The target is a PIN domain-containing protein from a Deltaproteobacteria bacterium. Its site is mostly helical, with hydrophobic residues lying beside acidic ones and an arginine on a neighbouring loop.

Target sequence: MKIFFDTNVLIAAFIVRGTCSELFDHCLVEHKIYISQWVLDELYEKLVRKFCFPKAKVDQIVSFICKNTEMITYTPLSTPICRDSDDDHVLASAVSGNVDCLISGDEDLLVLKNFQGLPIIRPGDFWRFEKEKTGL

Starting binder, a 94-residue minibinder: MNAFEWYERALRELLKEFADKMPPEKRKKVQILIDVMFLIVGPEEIDEDYADLIARLKKMALGDDPEYEAFIRELERLRDIGKERIKAARAARQ

In silico complex, binder last:
């Protein structure tokens, strides 16, 4: 499957072992992870400034992500959708990528449930989604 | 050598030893999971993250693959050694 990770899910995967890190590792080996430049830039900024990671470590994380994920070029949404305009960039990226789902913990995205045929799923709900999509 | 550097070297050597004993697709997945662990972990958490790696790699096992089972046993042996090295390093600081 093609799986789009929002920024905060991807950040959580690198901060602490837990649901997001397990999901990231699983999708790296069993699926294809999609991101956009918006997600990658926001990841870099937050890891350096908010979480105070050494820049050398953040460079390694970014290099690993670029090597092992697919970068989407996206078209902006025709109208504002989300309360936070930054979430509109994430949504536009996932839609433009024709991905199978968007994984997010953001309630402003999750409230949409499905946007233009794109399921929006909590990290914890991915395993049920995967079972349903892969079927028998 | 700190615990992080020791585990990284030991895992790299072990994966070389088993590289021709795994299907190429499984070897690639194993390498990815090892690489991502060292991106996430700090020195203080390496033993816990290594235990989680072993558990995850066990889930990739096919039931009839004795070479992969041997690889998993060696990972567990390296964890036991790594625990003793961490314990000894803490004792030496006192």
């Amino acid at each position: 499957m093609k799986i789009f990770f929002d920024t905060n899910v991807l950040i959580a995967a690198f901060i602490v072992r837990g649901t997001c890190s397990e999901l990231f590792d699983h999708c790296l080996v069993e699926h294809k992870i999609y991101i956009s430049q918006w997600v990658l830039d926001e990841l870099y900024e937050k890891l350096v400034r908010k979480f105070c990671f050494p820049k050398a470590k953040v460079d390694q994380i970014v290099s690993f992500i670029c090597k092992n994920t697919e970068m989407i070029t996206y078209t902006p949404l025709s109208t504002p959708i989300c309360r936070d305009s930054d979430d509109d960039h994430v949504l536009a990226s996932a839609v433009s990528g024709n991905v199978d789902c968007l994984i997010s913990g953001d309630e402003d995205l999750l409230v949409l449930k499905n946007f233009q045929g794109l399921p929006i799923i909590r990290p914890g709900d991915f395993w049920r989604f995967e079972k349903e999509k892969t079927g028998l | 050598m700190n615990a992080f550097e020791w585990y990284e070297r030991a895992l790299r050597e072990l994966l070389k030893e088993f590289a021709d004993k795994m299907p190429p697709e499984k070897r690639k997945k194993v390498q990815i999971l090892i690489d991502v662990m060292f991106l996430i972990v700090g020195p203080e958490e390496i033993d816990e993250d290594y235990a989680d790696l072993i558990a995850r790699l066990k889930k990739m096992a096919l039931g009839d693959d004795p070479e992969y089972e041997a690889f998993i046993r060696e990972l567990e042996r390296l964890r036991d050694i790594g625990k003793e090295r961490i314990k000894a390093a803490r004792a030496a600081r006192q």

All structures and outcomes here are computed predictions, and none comes from an assay. At the start, the binder's second helix lies against target Phe14, Phe24, Leu28, Val29, Ile61 and Phe64, while its third helix meets target Arg17 and Asp25. Every edit is to the binder, and each mutant is compared with the working design, meaning the best one so far.

## Mutant 1: Ile40Arg

Ile40, in the second helix, rests against target Phe14. With arginine there, the modelled interface improves greatly. Arg40 keeps that contact, reaches target Ser21, hydrogen-bonds to the backbone of Ala13 and forms a salt bridge with Asp25, whose bridge to binder Arg56 disappears. The likely advantage is a long side chain that can lie along a hydrophobic surface and still reach polar partners. This becomes the working design.

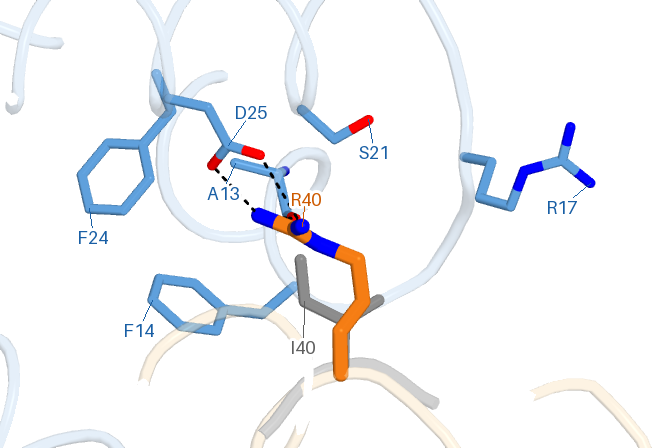
Ile40Arg near target Ala13, Phe14, Ser21 and Asp25, with the old side chain gray, the new one orange and target residues blue. Dashes in these pictures mark polar contacts in a single prediction; the discussion ignores those that don't recur across predictions.

## Mutant 2: Leu53Glu + Lys58Met

Neither of these third-helix residues has a steady contact with the target. The predicted effect is positive. Glu53 forms a salt bridge with target Arg17, and binder Tyr50 settles against the same arginine, while Met58 makes no lasting contact. The new charge pair is a plausible cause, but the edits are not tested separately. Both are carried forward.

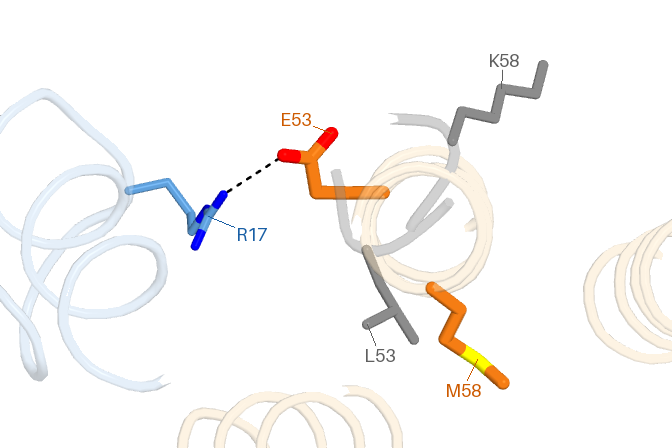
Leu53Glu + Lys58Met, with target Arg17.

## Mutant 3: Leu57Lys

Binder Leu57, also in the third helix, only grazes target Arg17 and Asp25. The mutant is superior by the score. The new lysine bridges to target Glu22 and Asp25, and binder Arg56 also pairs with Glu22. A positive charge probably suits this acidic patch better than leucine does. The edit joins the working design, in which Glu53 now sits near the like-charged target Glu22, without a steady bridge to Arg17.

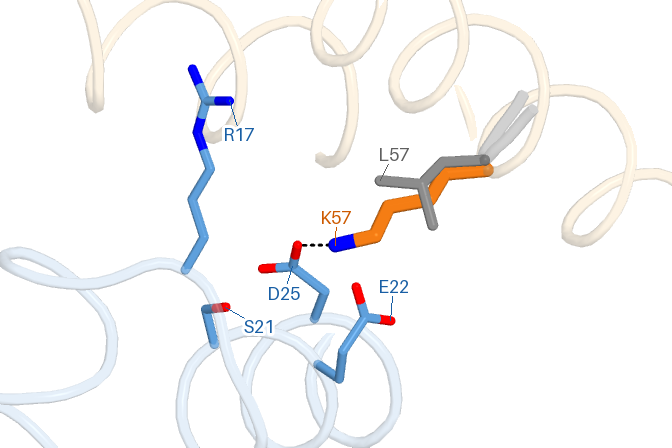
Leu57Lys beside target Arg17, Glu22 and Asp25.

## Mutant 4: Leu39Ile + Lys57Pro

Leu39, in the second helix, touches target Gln60, Ile61 and Phe64 and makes a backbone hydrogen bond with the target's own Lys57. Binder Lys57 pairs with target Glu22 and Asp25. Predicted binding is reduced. Ile39 keeps most of leucine's contacts but loses Gln60, and Pro57 holds nothing. Proline removes the salt bridges and tends to disrupt helices, making it the likelier culprit, though neither edit is isolated.

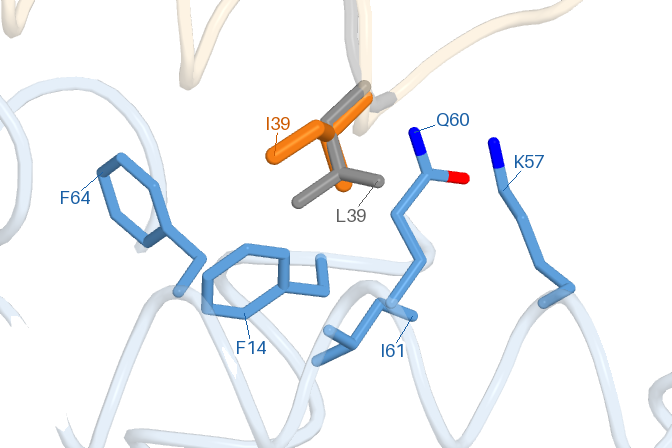
Leu39Ile among target Lys57, Gln60, Ile61 and Phe64.

## Mutant 5: Val36Ala + Arg56Tyr

Val36, in the second helix, nestles among target Phe14, Leu28 and Phe64, and Arg56 pairs with target Glu22. The modelled interface deteriorates sharply. Ala36 reaches only Phe64, Tyr56 finds no steady partner, and binder Lys57 also loses its bridge to Glu22. Thinner hydrophobic packing and lost charge pairs could both contribute.

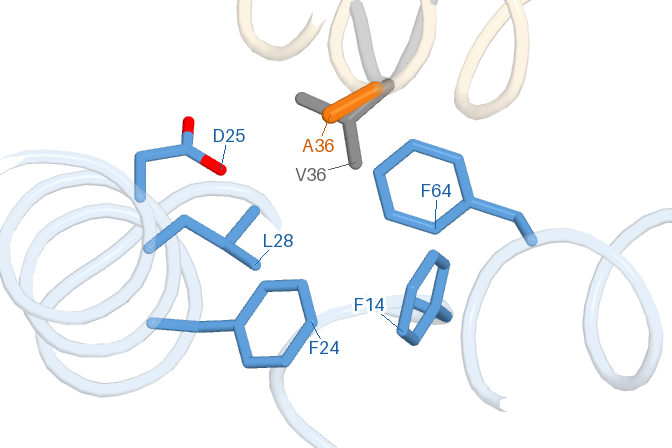
Val36Ala with target Phe14, Leu28 and Phe64.

## Mutant 6: Leu39Ala + Arg40His

Leu39 covers target Gln60, Ile61 and Phe64, while Arg40 links target Ala13, Ser21 and Asp25. The predicted effect is strongly negative. Ala39 retains only Phe64. His40 still bonds to the Ala13 backbone, but offers Asp25 a hydrogen bond in place of a salt bridge. Either change may matter, and their shares cannot be separated.

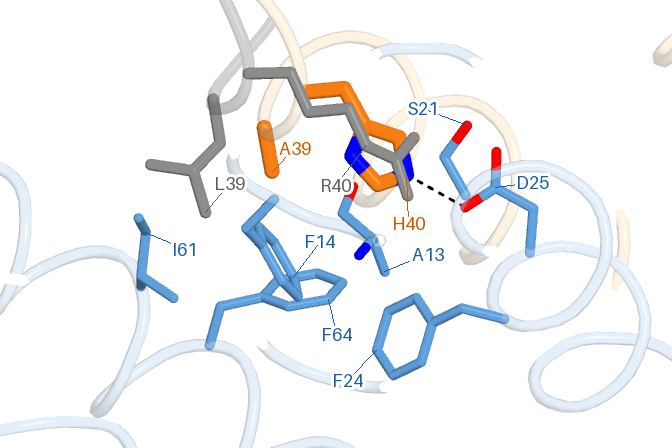
Leu39Ala + Arg40His with target Ala13, Phe14, Asp25, Ile61 and Phe64.

## Mutant 7: Val36Met + Arg40Asn

Val36 sits against target Phe14, Leu28 and Phe64, and Arg40 reaches Ala13, Ser21 and Asp25. This mutant is far inferior by the score. Met36 keeps valine's contacts and adds target Phe24. Asn40 bonds to the Ala13 backbone and touches Phe14, but loses Ser21 and Asp25. Asparagine may be too short to span the site, although crowding by methionine cannot be excluded.

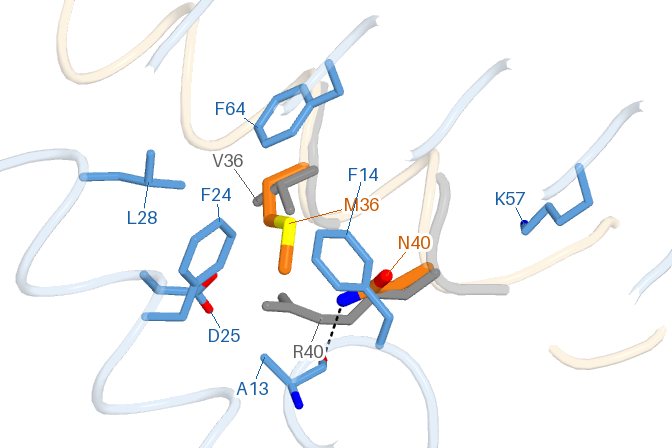
Val36Met + Arg40Asn with target Ala13, Phe14, Phe24, Asp25, Leu28 and Phe64.

## Mutant 8: Asp35Asn

Asp35, in the second helix, leans on target Phe64. Predicted binding is essentially unchanged. Asn35 makes the same contact, and binder Glu53 regains its bridge to target Arg17. The charge at position 35 seems to matter little, and the working design keeps aspartate.

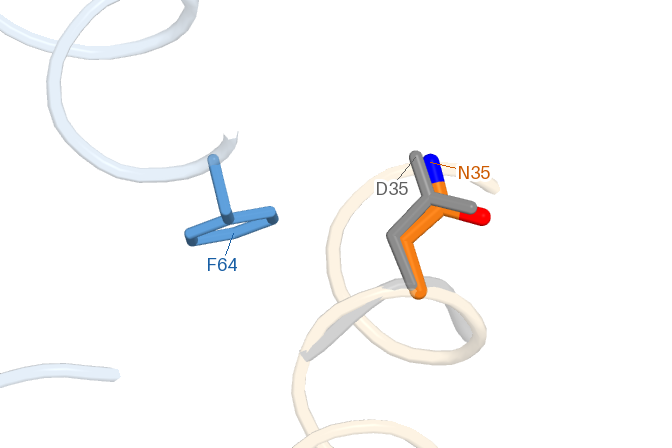
Asp35Asn next to target Phe64.

## Mutant 9: Val36Lys

Val36 has purely hydrophobic partners in target Phe14, Leu28 and Phe64. With lysine, the modelled interface deteriorates. Lys36 keeps those contacts, adds Phe24, hydrogen-bonds to Ser21 and the Ala13 backbone, and bridges to Asp25. However, binder Arg40 loses its bonds to Ala13 and Asp25, and Leu39 loses its backbone hydrogen bond. Lysine appears to compete for partners that arginine already serves, while bringing a charge into hydrophobic surroundings.

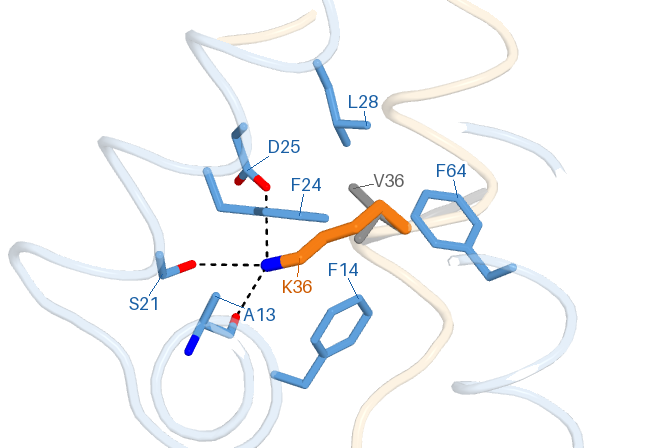
Val36Lys with target Ala13, Phe14, Ser21, Phe24, Asp25, Leu28 and Phe64.

## Mutant 10: Leu39Thr

Leu39 contacts target Gln60, Ile61 and Phe64, and its backbone bonds to target Lys57. The predicted effect is about neutral. Thr39 keeps Gln60 and Ile61 but gives up Phe64 and the hydrogen bond. Target Lys57 instead bonds to the backbone of binder Arg40 and pairs with binder Glu45, which may compensate. Leucine stays.

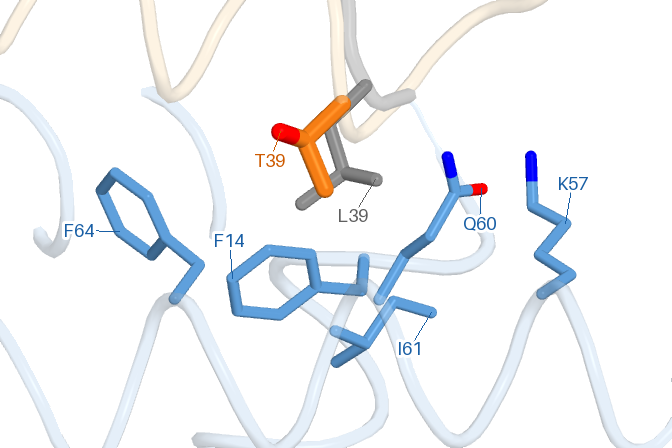
Leu39Thr with target Lys57, Gln60, Ile61 and Phe64.

## Mutant 11: Met37Asn

Met37, in the second helix, just brushes target Asp25. The mutant is level with the working design by the score. Asn37 hydrogen-bonds to Asp25, perhaps adding little because binder Arg40 and Lys57 already engage that carboxylate. The edit is not kept.

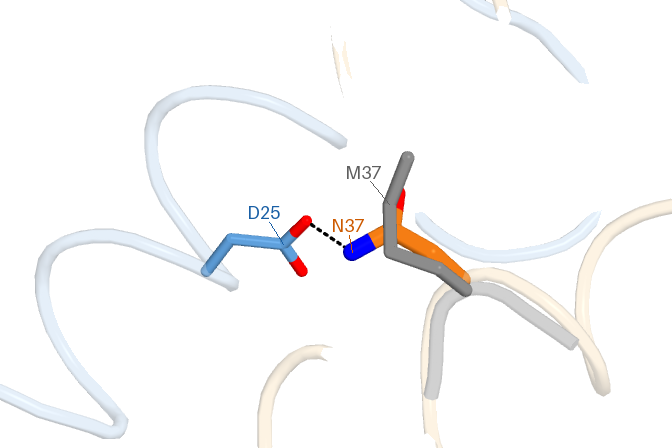
Met37Asn beside target Asp25.

## Mutant 12: Arg40Tyr + Val41Leu

Arg40 engages target Ala13, Ser21 and Asp25, while Val41, in the following loop, lightly touches target Lys57. Predicted binding stays about the same. Tyr40 spreads across target Ala13, Phe14, Arg17, Ser21 and Phe24 and hydrogen-bonds to Asp25 and the Ser21 backbone. Leu41 remains peripheral, and binder Arg56 and Lys57 lose their bridges to target Glu22. A large ring with a polar tip can apparently stand in for arginine, at least alongside Leu41. Neither edit is carried forward.

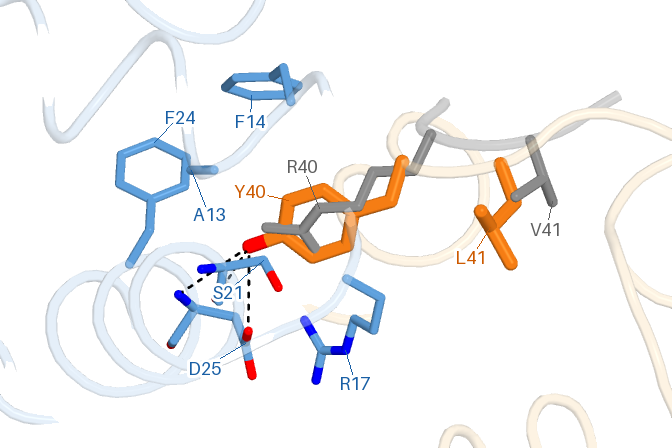
Arg40Tyr + Val41Leu with target Ala13, Phe14, Arg17, Ser21, Phe24 and Asp25.

## Mutant 13: Glu45Tyr + Lys57Arg

Glu45, in a loop, skims target Arg17, and binder Lys57 pairs with target Glu22 and Asp25. Predicted binding is greatly reduced. Tyr45 lies against Arg17 and hydrogen-bonds to the backbone of target Val16 and Arg17. Arg57 bridges to Asp25, but neither it nor binder Arg56 bridges to Glu22. That loss may contribute, but mutant 12 tolerates it, so the contacts do not fully explain the drop.

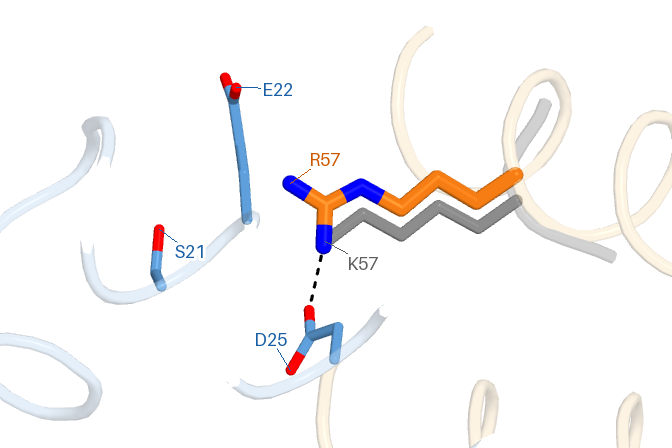
Lys57Arg with target Ser21, Glu22 and Asp25.

## Mutant 14: Leu39Tyr

Leu39 fits against target Gln60, Ile61 and Phe64, with a backbone bond to target Lys57. The single edit has a strongly negative predicted effect. Tyr39 holds only Phe64, and the hydrogen bond is gone. Since the smaller threonine is tolerated, the ring probably fits this surface poorly.

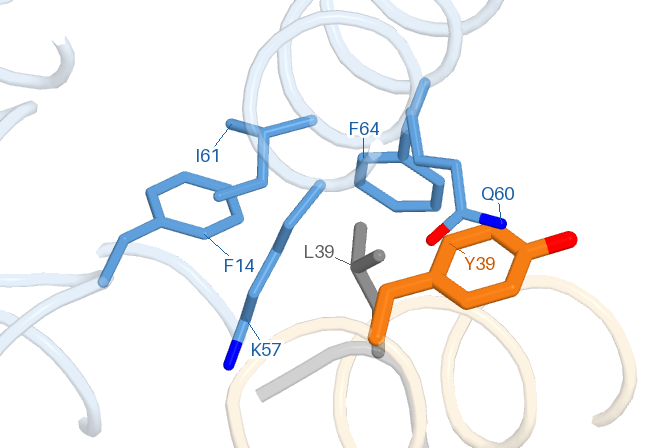
Leu39Tyr with target Lys57, Gln60, Ile61 and Phe64.

## Mutant 15: Leu39Tyr + Glu53Ser

Leu39 lies on target Gln60, Ile61 and Phe64, and Glu53 sits close to the like-charged target Glu22. The modelled interface deteriorates severely. Tyr39 only grazes target Lys57 and Gln60, and Ser53 has no steady contact. Tyrosine alone causes a large drop in mutant 14, and removing the possible repulsion at position 53 does not rescue it.

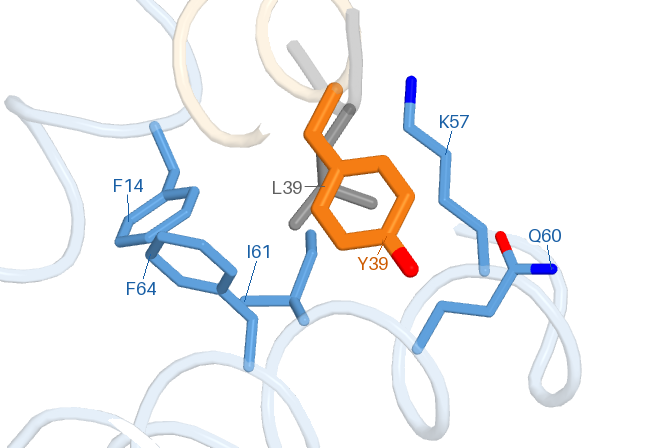
Leu39Tyr near target Phe14, Lys57, Gln60, Ile61 and Phe64.

## Mutant 16: Lys57Phe + Asp64Tyr

Binder Lys57 bridges to target Glu22 and Asp25, whereas binder Asp64, in a loop, has no regular partner. The pair is inferior by the score. Phe57 touches both acids but cannot form salt bridges, binder Arg56 loses its bridge to Glu22, and Tyr64 makes no steady contact. The lost charge is the likely cause, consistent with lysine's advantage over leucine here.

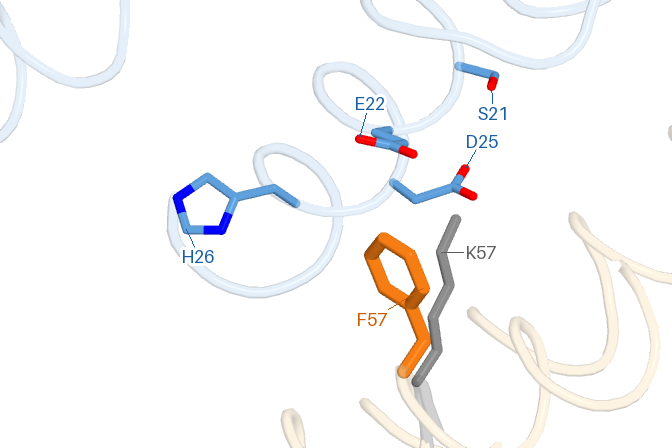
Lys57Phe with target Ser21, Glu22, Asp25 and His26.

## Mutant 17: Leu33Asn + Leu39Gln

Leu33, in the second helix, rests on target Asp25 and Val29, and Leu39 on target Gln60, Ile61 and Phe64. Predicted binding falls steeply. The binder can no longer be placed reliably on the target, so no new contacts can be described. Making both leucines polar plausibly removes too much of the helix's hydrophobic face.

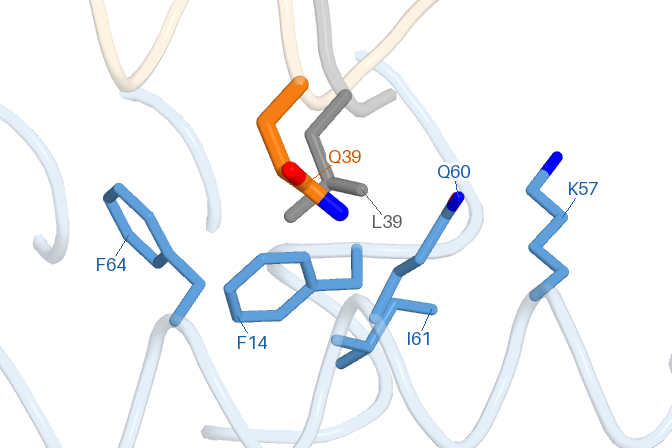
Leu39Gln with target Lys57, Gln60, Ile61 and Phe64.

## Mutant 18: Leu39Phe + Glu45Phe

Leu39 contacts target Lys57, Gln60, Ile61 and Phe64, while Glu45 hardly reaches target Arg17. The mutant is far inferior by the score. Phe39 preserves leucine's contacts, and Phe45 adds target Phe14, Ile15, Val16, Arg17 and Ser21. These contacts do not explain the result. Either ring may be costly to accommodate, but neither is tested alone.

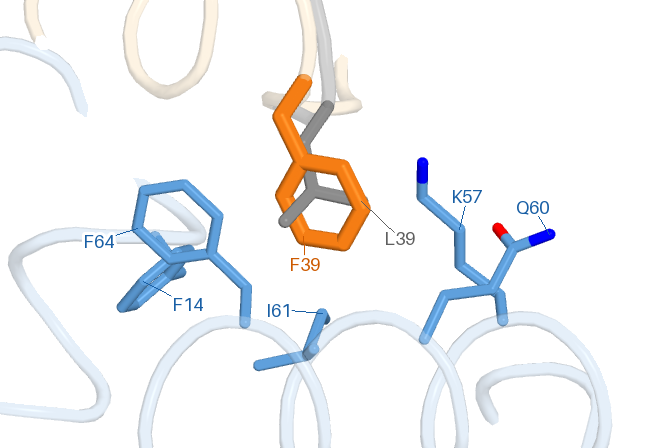
Leu39Phe with target Lys57, Gln60, Ile61 and Phe64.

## The final design

The best design overall is mutant 3, which carries Ile40Arg + Leu53Glu + Leu57Lys + Lys58Met. Its predicted binding is greatly improved over the start, and its interface is modelled with confidence.

Final sequence: MNAFEWYERALRELLKEFADKMPPEKRKKVQILIDVMFLRVGPEEIDEDYADEIARKMKMALGDDPEYEAFIRELERLRDIGKERIKAARAARQ

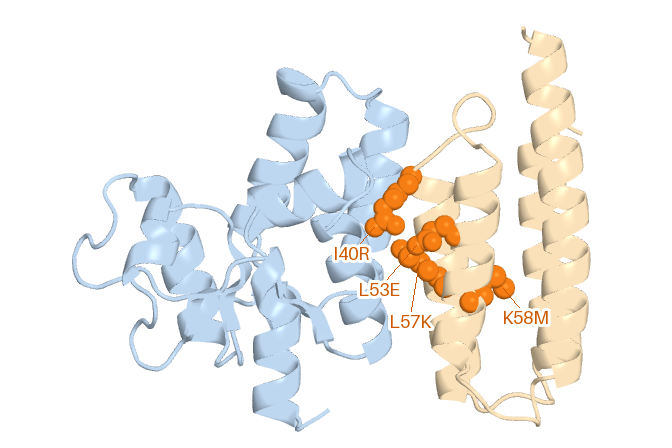
The final complex, with the target pale blue, the binder pale orange and the side chains that differ from the start as orange spheres.

## What this target wants from a binder

The predictions favor a hydrophobic helix face of modest bulk, formed by binder Ile32, Leu33, Val36 and Leu39, against target Phe14, Leu28, Val29, Ile61 and Phe64. No tested replacement beats valine at position 36, and position 39 accepts leucine or threonine.

They also favor positive charge facing target Glu22 and Asp25. Binder Arg40 gives the largest predicted gain, reaching both Asp25 and the Ala13 backbone, with tyrosine a possible alternative. Binder Lys57 bridges both acids, supported by Arg56. At the edges, the final model pairs binder Asp47 with target Arg17 and binder Lys29 with target Glu30, though neither binder position is tested. Positions 35 and 37 tolerate asparagine.

The predictions argue most directly against tyrosine at binder position 39 and lysine at 36. Combined edits also cast doubt on short side chains at 40, aromatic rings at 45 and removing the charge at 56 or 57. Extra contacts are no guarantee of better predicted binding, especially when they take partners from a residue that is already well placed.